A phenylalanine set in a loop marked one end of the binding site on the target, a hydrogenase maturation protease from an Acidobacteriota bacterium. Beside it ran a helix bearing alanines, glutamates and leucines, followed by a loop with an arginine. The starting design, a 65-residue minibinder, faced this surface with its second and third helices and the loop between them. All structures and outcomes described here were computed, and remain plausible predictions untested by experiment.

Target sequence: MEEPPDERAKLLVIGVGNRHGGDDALGLAAVEGLRGRTPKHVTLAEHSADGARLMECWQGADAVILIDAASSGAQPGTIRRFDASTAALPSRVVRHSTHAFGAAEAIELARALNRLPSRIIVYGVEGRCFEAGFELSREAQSAIPAVIERVLDDIRMLRGVPNVTRGRGE

Starting binder sequence: MKSEEEEMKEFFEFLRELAEKNPERAEEYRRFEEAYEEFSRLFPSRESRREFREIVRDILEKELR

In silico complex, binder last:
């Protein structure tokens, strides 16, 4: 009935991490588990938490969901969901590397530059071990199905995210 | 070799110079000074602060083209 040309909001799901850093691969594994399970308007991406490239990746997206490992002292496998659209992330909600500008930093930089997507959700999943050469921990592996289902719920809830120019203040 | 304090001073001077040259965006550039200070409290790593300054400078220079 009203299926105009693909005018649905662009939604991007980004798995952030390092494939060879133990539980730091969690976001990448979650995105891999989403492959083939998302609607066509959803783009899946993998990134190393390089702040500038992360902002380039989400440029033009109406909504972004980030999935990243956390190292905050919570029990490994704990899933936290943050709506970063309206409030700054706690500084320990996502892991940052010893030398890299992390996802939390990128979000706050993007907010300051007025380049944050209108909807941005961050999933932080507590990891156990982040050393090179380690595989995903049991706790991280066990959390991935739950993270995936929560991301799929958000995708459904964000289907109607408007892409309209209502009252732009300019 | 420059200290971080000197690099930070140069970064703020860069933002203020842009504000002077682009009055219609001056409030935006002043906001970046405040954002840098808030960012520095949230993420106290010297490397994070340096990367903030470098990324912002790169983005703003590209916007001036």
């Amino acid at each position: 009935m009203e299926e105009p040309p693909d005018e649905r909001a662009k939604l991007l799901v980004i798995g952030v991490g390092n494939r060879h850093g133990g539980d730091d691969a969690l976001g990448l594994a979650a995105v891999e588990g989403l492959r083939g399970r998302t609607p066509k308007h959803v783009t899946l991406a993998e990134h190393s938490a390089d702040g500038a490239r992360l902002m380039e990746c989400w440029q033009g997206a109406d909504a972004v969901i980030l999935i990243d490992a956390a190292s905050s002292g919570a029990q490994p496998g704990t899933i936290r969901r943050f709506d970063a659209s309206t409030a700054a992330l706690p500084s320990r909600v996502v892991r940052h590397s010893t030398h890299a500008f992390g996802a939390a930093e990128a979000i706050e930089l993007a907010r300051a530059l007025n380049r944050l997507p209108s909807r941005i959700i961050v999933y932080g999943v507590e990891g156990r071990c982040f050393e090179a050469g380690f595989e995903l921990s049991r706790e991280a592996q066990s959390a991935i199905p739950a993270v995936i289902e929560r991301v799929l719920d958000d995708i459904r809830m964000l289907r109607g995210v408007p892409n309209v120019t209502r009252g732009r203040g300019e | 070799m420059k200290s971080e304090e000197e690099e930070m001073k140069e970064f703020f001077e860069f933002l203020r110079e842009l504000a002077e040259k682009n009055p219609e965006r001056a409030e935006e550039y002043r906001r970046f000074e405040e954002a840098y200070e808030e960012f520095s409290r949230l993420f106290p790593s010297r490397e994070s602060r340096r990367e903030f300054r470098e990324i912002v400078r790169d983005i703003l220079e590209k916007e001036l083209r």

Each variant was made from, and compared with, the best design at that point, termed the parent sequence. All mutations were in the binder.

The first mutation, E63->Q, replaced a glutamate near the end of helix 3 that formed a salt bridge with target R115. It was predicted to hurt binding. Q63 only grazed the arginine, although binder S48 gained a hydrogen bond to the backbone of target A100. Because glutamine is similar in size to glutamate but neutral, the lost charge pairing was the likely cause.

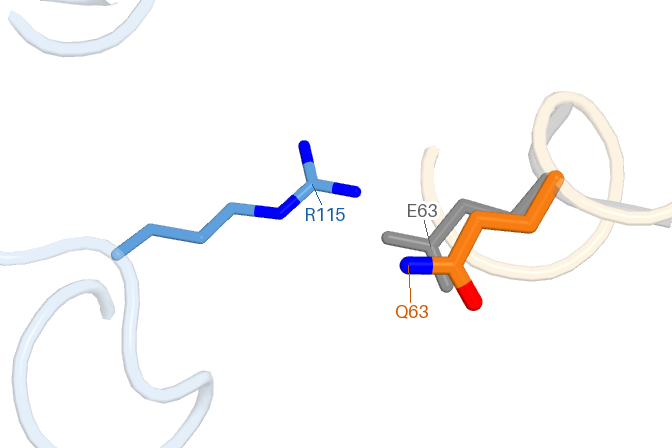
E63->Q beside target R115, with the old side chain in gray, the new one in orange and the target's residues in blue. Each close-up shows one of several predicted models, with close polar atoms joined by dashes; the text goes by what most predictions agree on, which may be fewer bonds.

I59->Y and E63->W placed two aromatics in helix 3, where I59 had lightly touched target M55, L113 and R115, and E63 had paired with that arginine. When both were introduced, the modelled binding became looser. No reliable bound arrangement emerged, so the removal of the salt bridge and the added bulk remained only possible explanations.

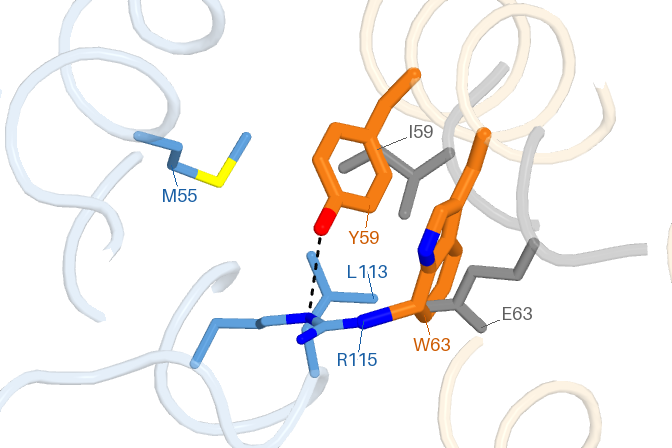
I59->Y and E63->W with target M55, L113 and R115.

F39->Y and F52->Y each added a hydroxyl to an interface ring. F39, in helix 2, had rested against target F101 and E105, and F52, in helix 3, against target L109. According to the prediction, this variant bound worse than the parent sequence. Both tyrosines kept those partners, and Y39 also reached target L109, so the contacts did not explain the decline. Partly burying a polar hydroxyl may have been costly at either position.

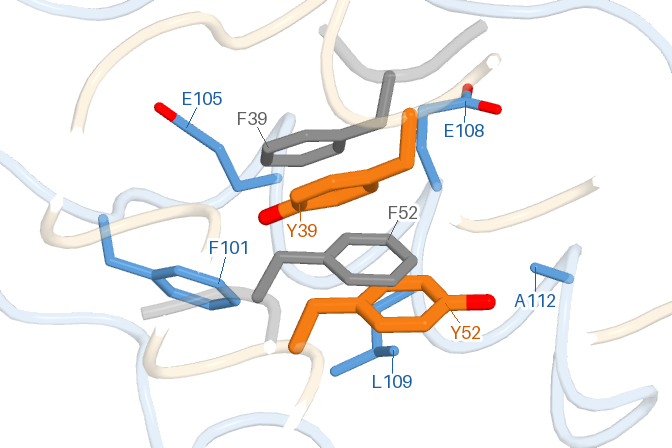
F39->Y and F52->Y with target F101, E105, E108, L109 and A112.

I55->G removed a helix 3 side chain that had lain against target A52, F101 and L109. The mutation was computed to impair binding. G55 retained only a marginal contact with target A52, and the binder shifted. Its E28 now engaged target N114 and R115, while its F39 lost target F101 and E105, and its F43 lost target A104. Glycine offers no side chain for packing and tends to destabilize helices, and either property could have contributed.

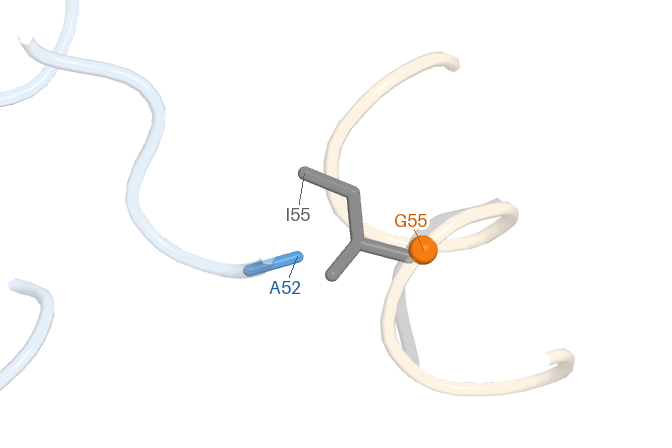
I55->G near target A52, with the old binder superimposed on the new pose.

E47->R and I55->E altered two charges in helix 3. E47 had contacted target H99, and I55 the nonpolar patch of target A52, F101 and L109. With this pair introduced, predicted binding was far looser. The binder could not be placed with confidence. A carboxylate would plausibly suit that patch poorly, but its effect could not be separated from the charge reversal at position 47.

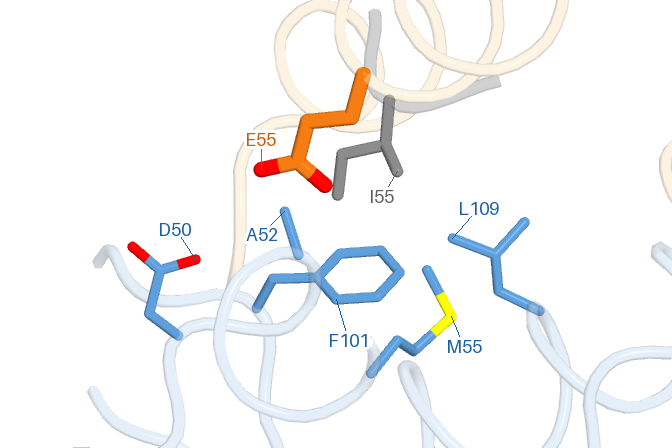
I55->E, overlaid on the earlier design's pose, with target D50, A52, M55, F101 and L109.

F32->M exchanged a helix 2 ring, which had leaned on target A112 and L113, for a flexible nonpolar chain. The prediction had this variant binding better than the parent sequence, and the mutation was carried forward. M32 packed against target L113 alone, so the gain was not explained by added contact. A slimmer side chain may have fitted more easily against the end of the target helix.

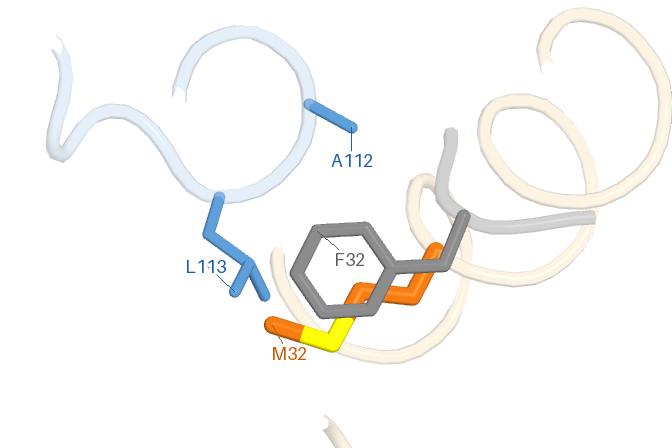
F32->M with target A112 and L113.

F43->W enlarged the binder loop residue that sat against target A104, E105 and E108, while I55->A shortened the side chain covering target A52, F101 and L109. Together they were predicted to hurt binding severely. No dependable model of the complex was obtained. Crowding by tryptophan, a gap left by alanine, or both could have been responsible.

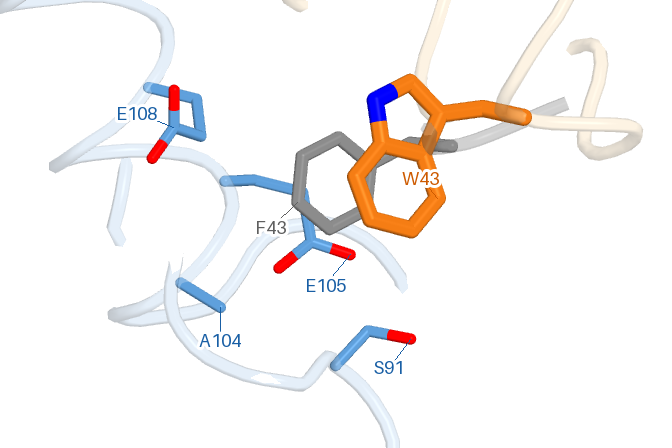
F43->W, overlaid on the earlier design's pose, with target S91, A104, E105 and E108.

I59->H put a polar ring in helix 3, where isoleucine had skimmed target M55, L113 and R115. On its introduction, the computed binding loosened. H59 nevertheless packed against target L113 and formed a hydrogen bond to target R115, so the contacts alone did not account for the result. The new bond may not have repaid the cost of stripping water from the histidine.

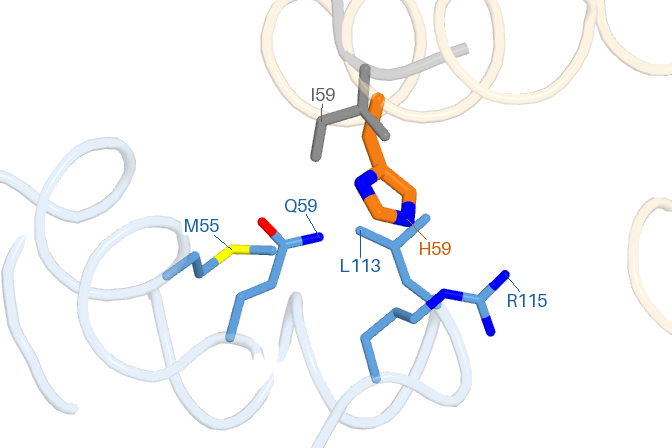
I59->H with target M55, Q59, L113 and R115.

E17->R changed a helix 1 residue with no consistent target contact, and I55->K replaced the isoleucine facing target A52, F101 and L109. According to the model, the variant bound worse than the parent sequence. R17 stayed clear of the target, K55 kept the isoleucine's partners, and binder I59 settled against target L113. Lysine's carbon chain could evidently reach the patch, but its charge may have been unwelcome there. An indirect effect of R17 was not excluded.

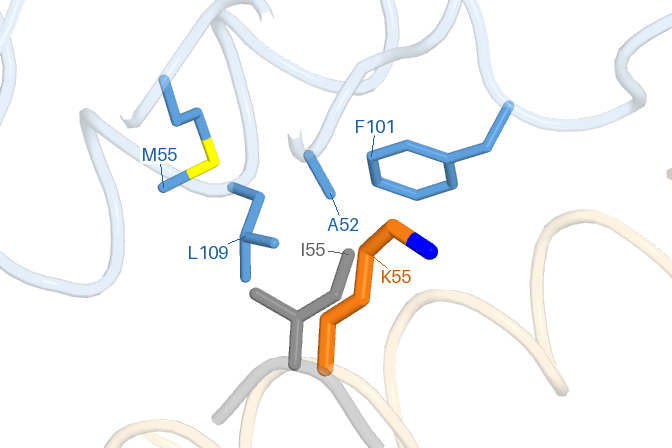
I55->K with target A52, M55, F101 and L109.

The next variant combined E5->A, at a helix 1 position without lasting target contact, with M32->L, where methionine had touched target L113. The pair was predicted to help binding, and both mutations entered the parent sequence. A5 remained off the interface, whereas L32 met both target A112 and L113. Leucine, less bulky than phenylalanine and less flexible than methionine, plausibly fitted this nonpolar spot better than either. Alanine may also have stabilized helix 1, and the two contributions were not separated.

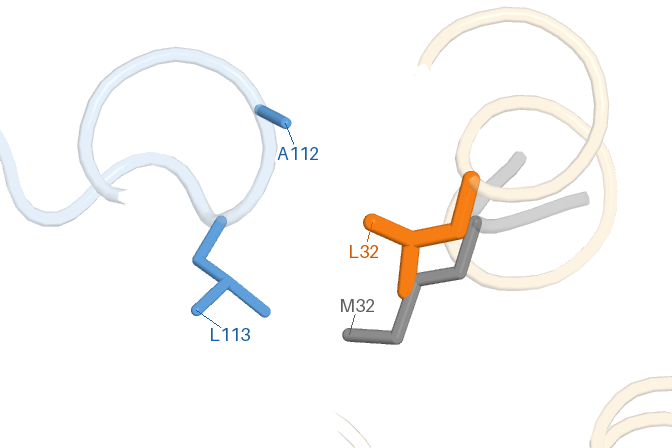
M32->L with target A112 and L113.

F39->R replaced the helix 2 ring lying across target F101, E105 and E108, and I59->L reshaped the side chain loosely adjoining target M55, L113 and R115. When these were introduced, the expected binding became much looser. The model gave no trustworthy placement. Although arginine might seem a match for the target glutamates, losing the ring against target F101 could have outweighed any attraction. The more conservative leucine mutation was not tested alone.

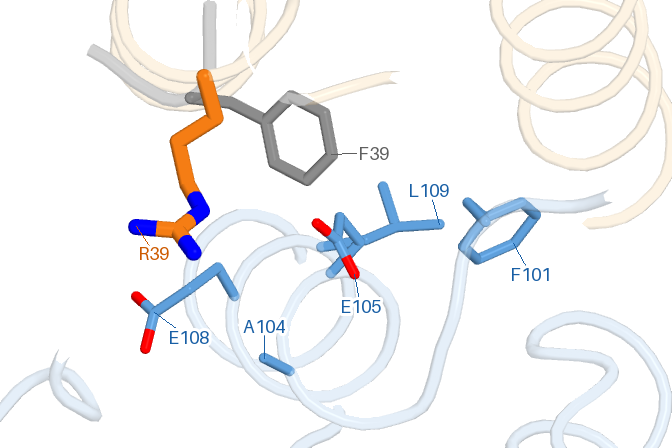
F39->R with target F101, A104, E105, E108 and L109.

L42->K added a charge at the end of helix 2, where leucine had only brushed target S91 and E108. By the prediction, this variant bound about as well as the parent sequence, and it was not retained. K42 formed a salt bridge with target E108, donated a hydrogen bond to the backbone of target L89 and packed against target S91. At the rim of the interface, these polar interactions may have done little more than replace those with water.

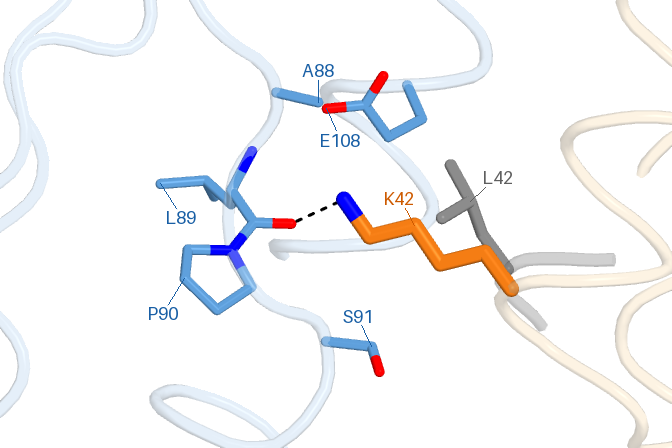
L42->K with target A88, L89, P90, S91 and E108.

F39->Y was next paired with V56->Y. F39 had contacted target F101, E105 and E108, and V56, in helix 3, had abutted target L113. The combination was computed to harm binding greatly. No well-defined complex resulted. Tyrosine may have been too large for the space that valine occupied, although the hydroxyl at position 39, present in both variants that tried tyrosine there, could also have contributed.

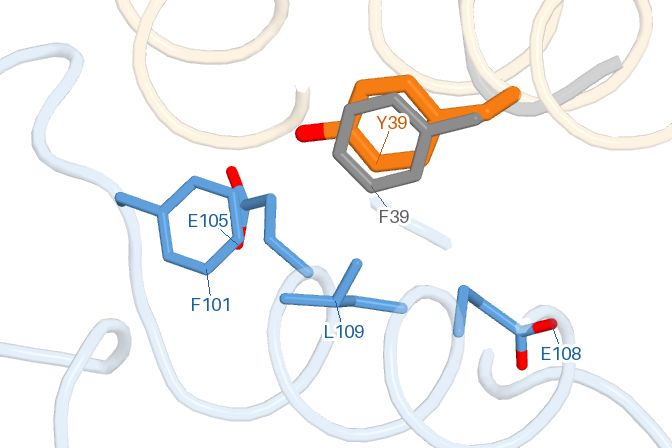
F39->Y, overlaid on the earlier design's pose, with target F101, E105, E108 and L109.

F43->Y modified the loop ring that touched target S91, A104, E105 and E108, while I55->S shrank the residue over target A52, F101 and L109. With both in place, predicted binding held roughly steady, and the parent sequence was kept. Y43 preserved the ring's contacts, S55 touched only target L109, and binder E51 gained contact with target A52. Isoleucine at position 55 was thus not indispensable. The tyrosine or the new E51 contact may have offset the lost packing.

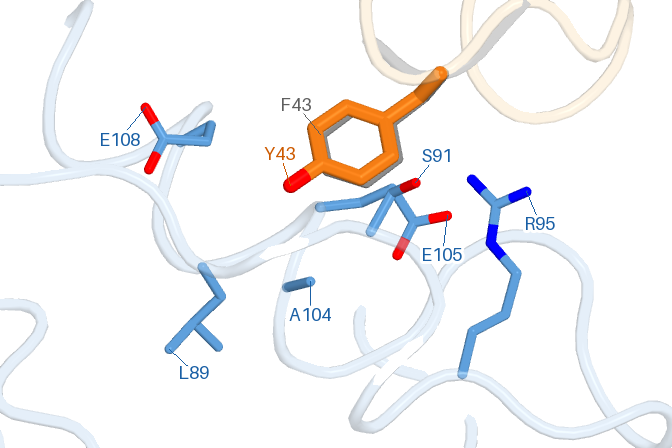
F43->Y with target L89, S91, R95, A104, E105 and E108.

I59->H was then combined with E63->K. In helix 3, I59 had made glancing contact with target M55, L113 and R115, and E63 had supplied the salt bridge to the arginine. According to the prediction, the variant bound far worse than the parent sequence. Its position on the target was uncertain. The decline exceeded that of I59->H alone in an earlier parent sequence, consistent with repulsion between K63 and target R115.

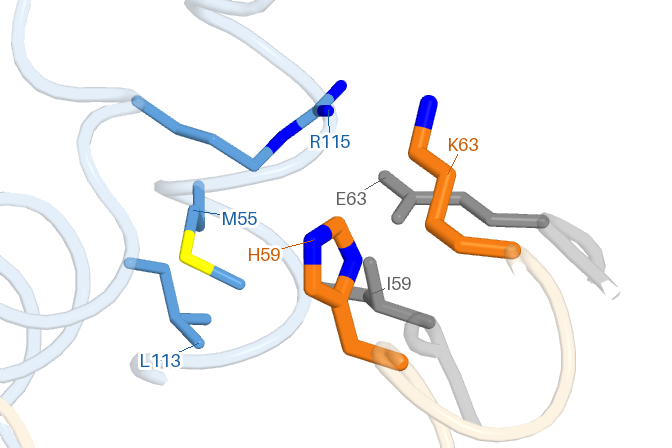
I59->H and E63->K with target M55, L113 and R115.

S48->A and E51->I made the early part of helix 3 less polar. S48 had lain just within reach of target F101 and E105, and E51 had rested on target F101. The mutations were predicted to help binding, and both were carried forward. I51 packed against target F101, and A48 lightly touched target A100, F101 and E105. Elsewhere, binder I55 lost its packing against target F101, and binder I59 came to rest on target R115. Nonpolar neighbors probably suited the target's phenyl ring better than a hydroxyl and a carboxylate, though neither mutation was examined separately.

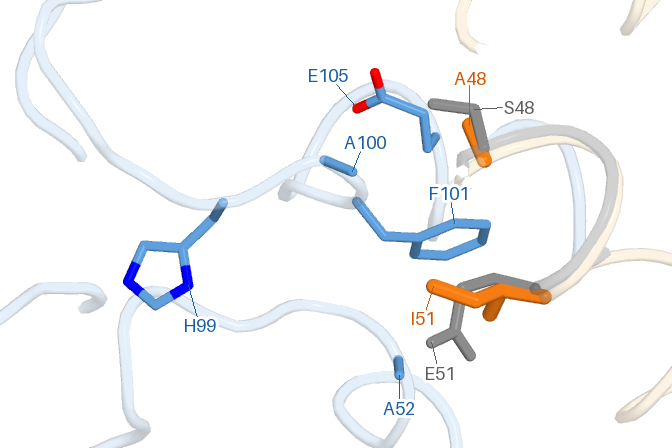
E51->I and S48->A with target A52, H99, A100, F101 and E105.

S40->A removed a hydroxyl from a helix 2 residue that had no persistent contact with the target. After its introduction, the modelled binding stayed about the same, and the mutation was not adopted. A40 likewise made no steady contact, which probably explained the lack of effect.

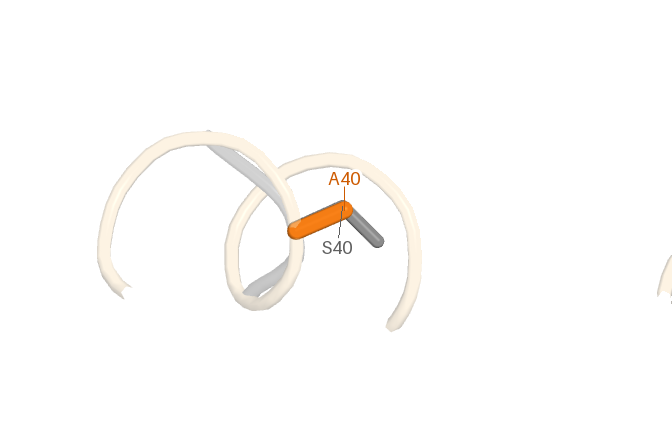
S40->A, with no target residue close enough to be drawn.

The best design overall carried E5->A, F32->L (by way of methionine), S48->A and E51->I. It was predicted to bind far better than the starting design, and its interface was modelled with confidence.

Final binder sequence: MKSEAEEMKEFFEFLRELAEKNPERAEEYRRLEEAYEEFSRLFPSREARRIFREIVRDILEKELR

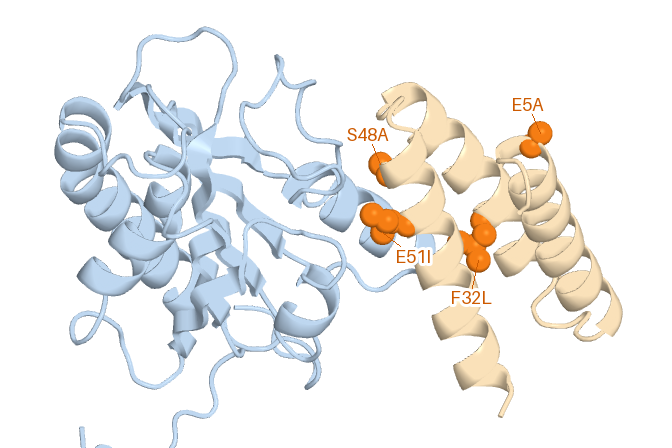
The whole final complex, with the target in pale blue, the binder in pale orange and the side chains that differ from the start as orange spheres.

Taken together, the predictions favored a largely nonpolar binder face spanning target F101 to L113, with an acidic residue at binder position 63 to pair with target R115. Around target F101, they favored phenylalanine at binder position 39 and the combination of alanine at 48 and isoleucine at 51. Against target A112 and L113, an aliphatic side chain at binder position 32 was preferred to phenylalanine, alongside the small binder residues A35 and V56. Binder F52 and I55 covered target L109, and a ring at binder position 43 lay across target A104, E105 and E108. Tyrosine at 43 with serine at 55 was tolerated as a pair.

The predictions disfavored removing the negative charge at binder position 63, or placing glycine at 55 or histidine at 59. They also disfavored variants with a charge at 39 or 55, tyrosine at 39, 52, 56 or 59, or tryptophan at 43 with alanine at 55, although that evidence came only from paired mutations. Extra polar contacts from positions 42 and 59 brought no predicted gain. Improvements came instead in variants that adjusted the nonpolar side chains facing target F101 and L113 while keeping the acidic partner for target R115.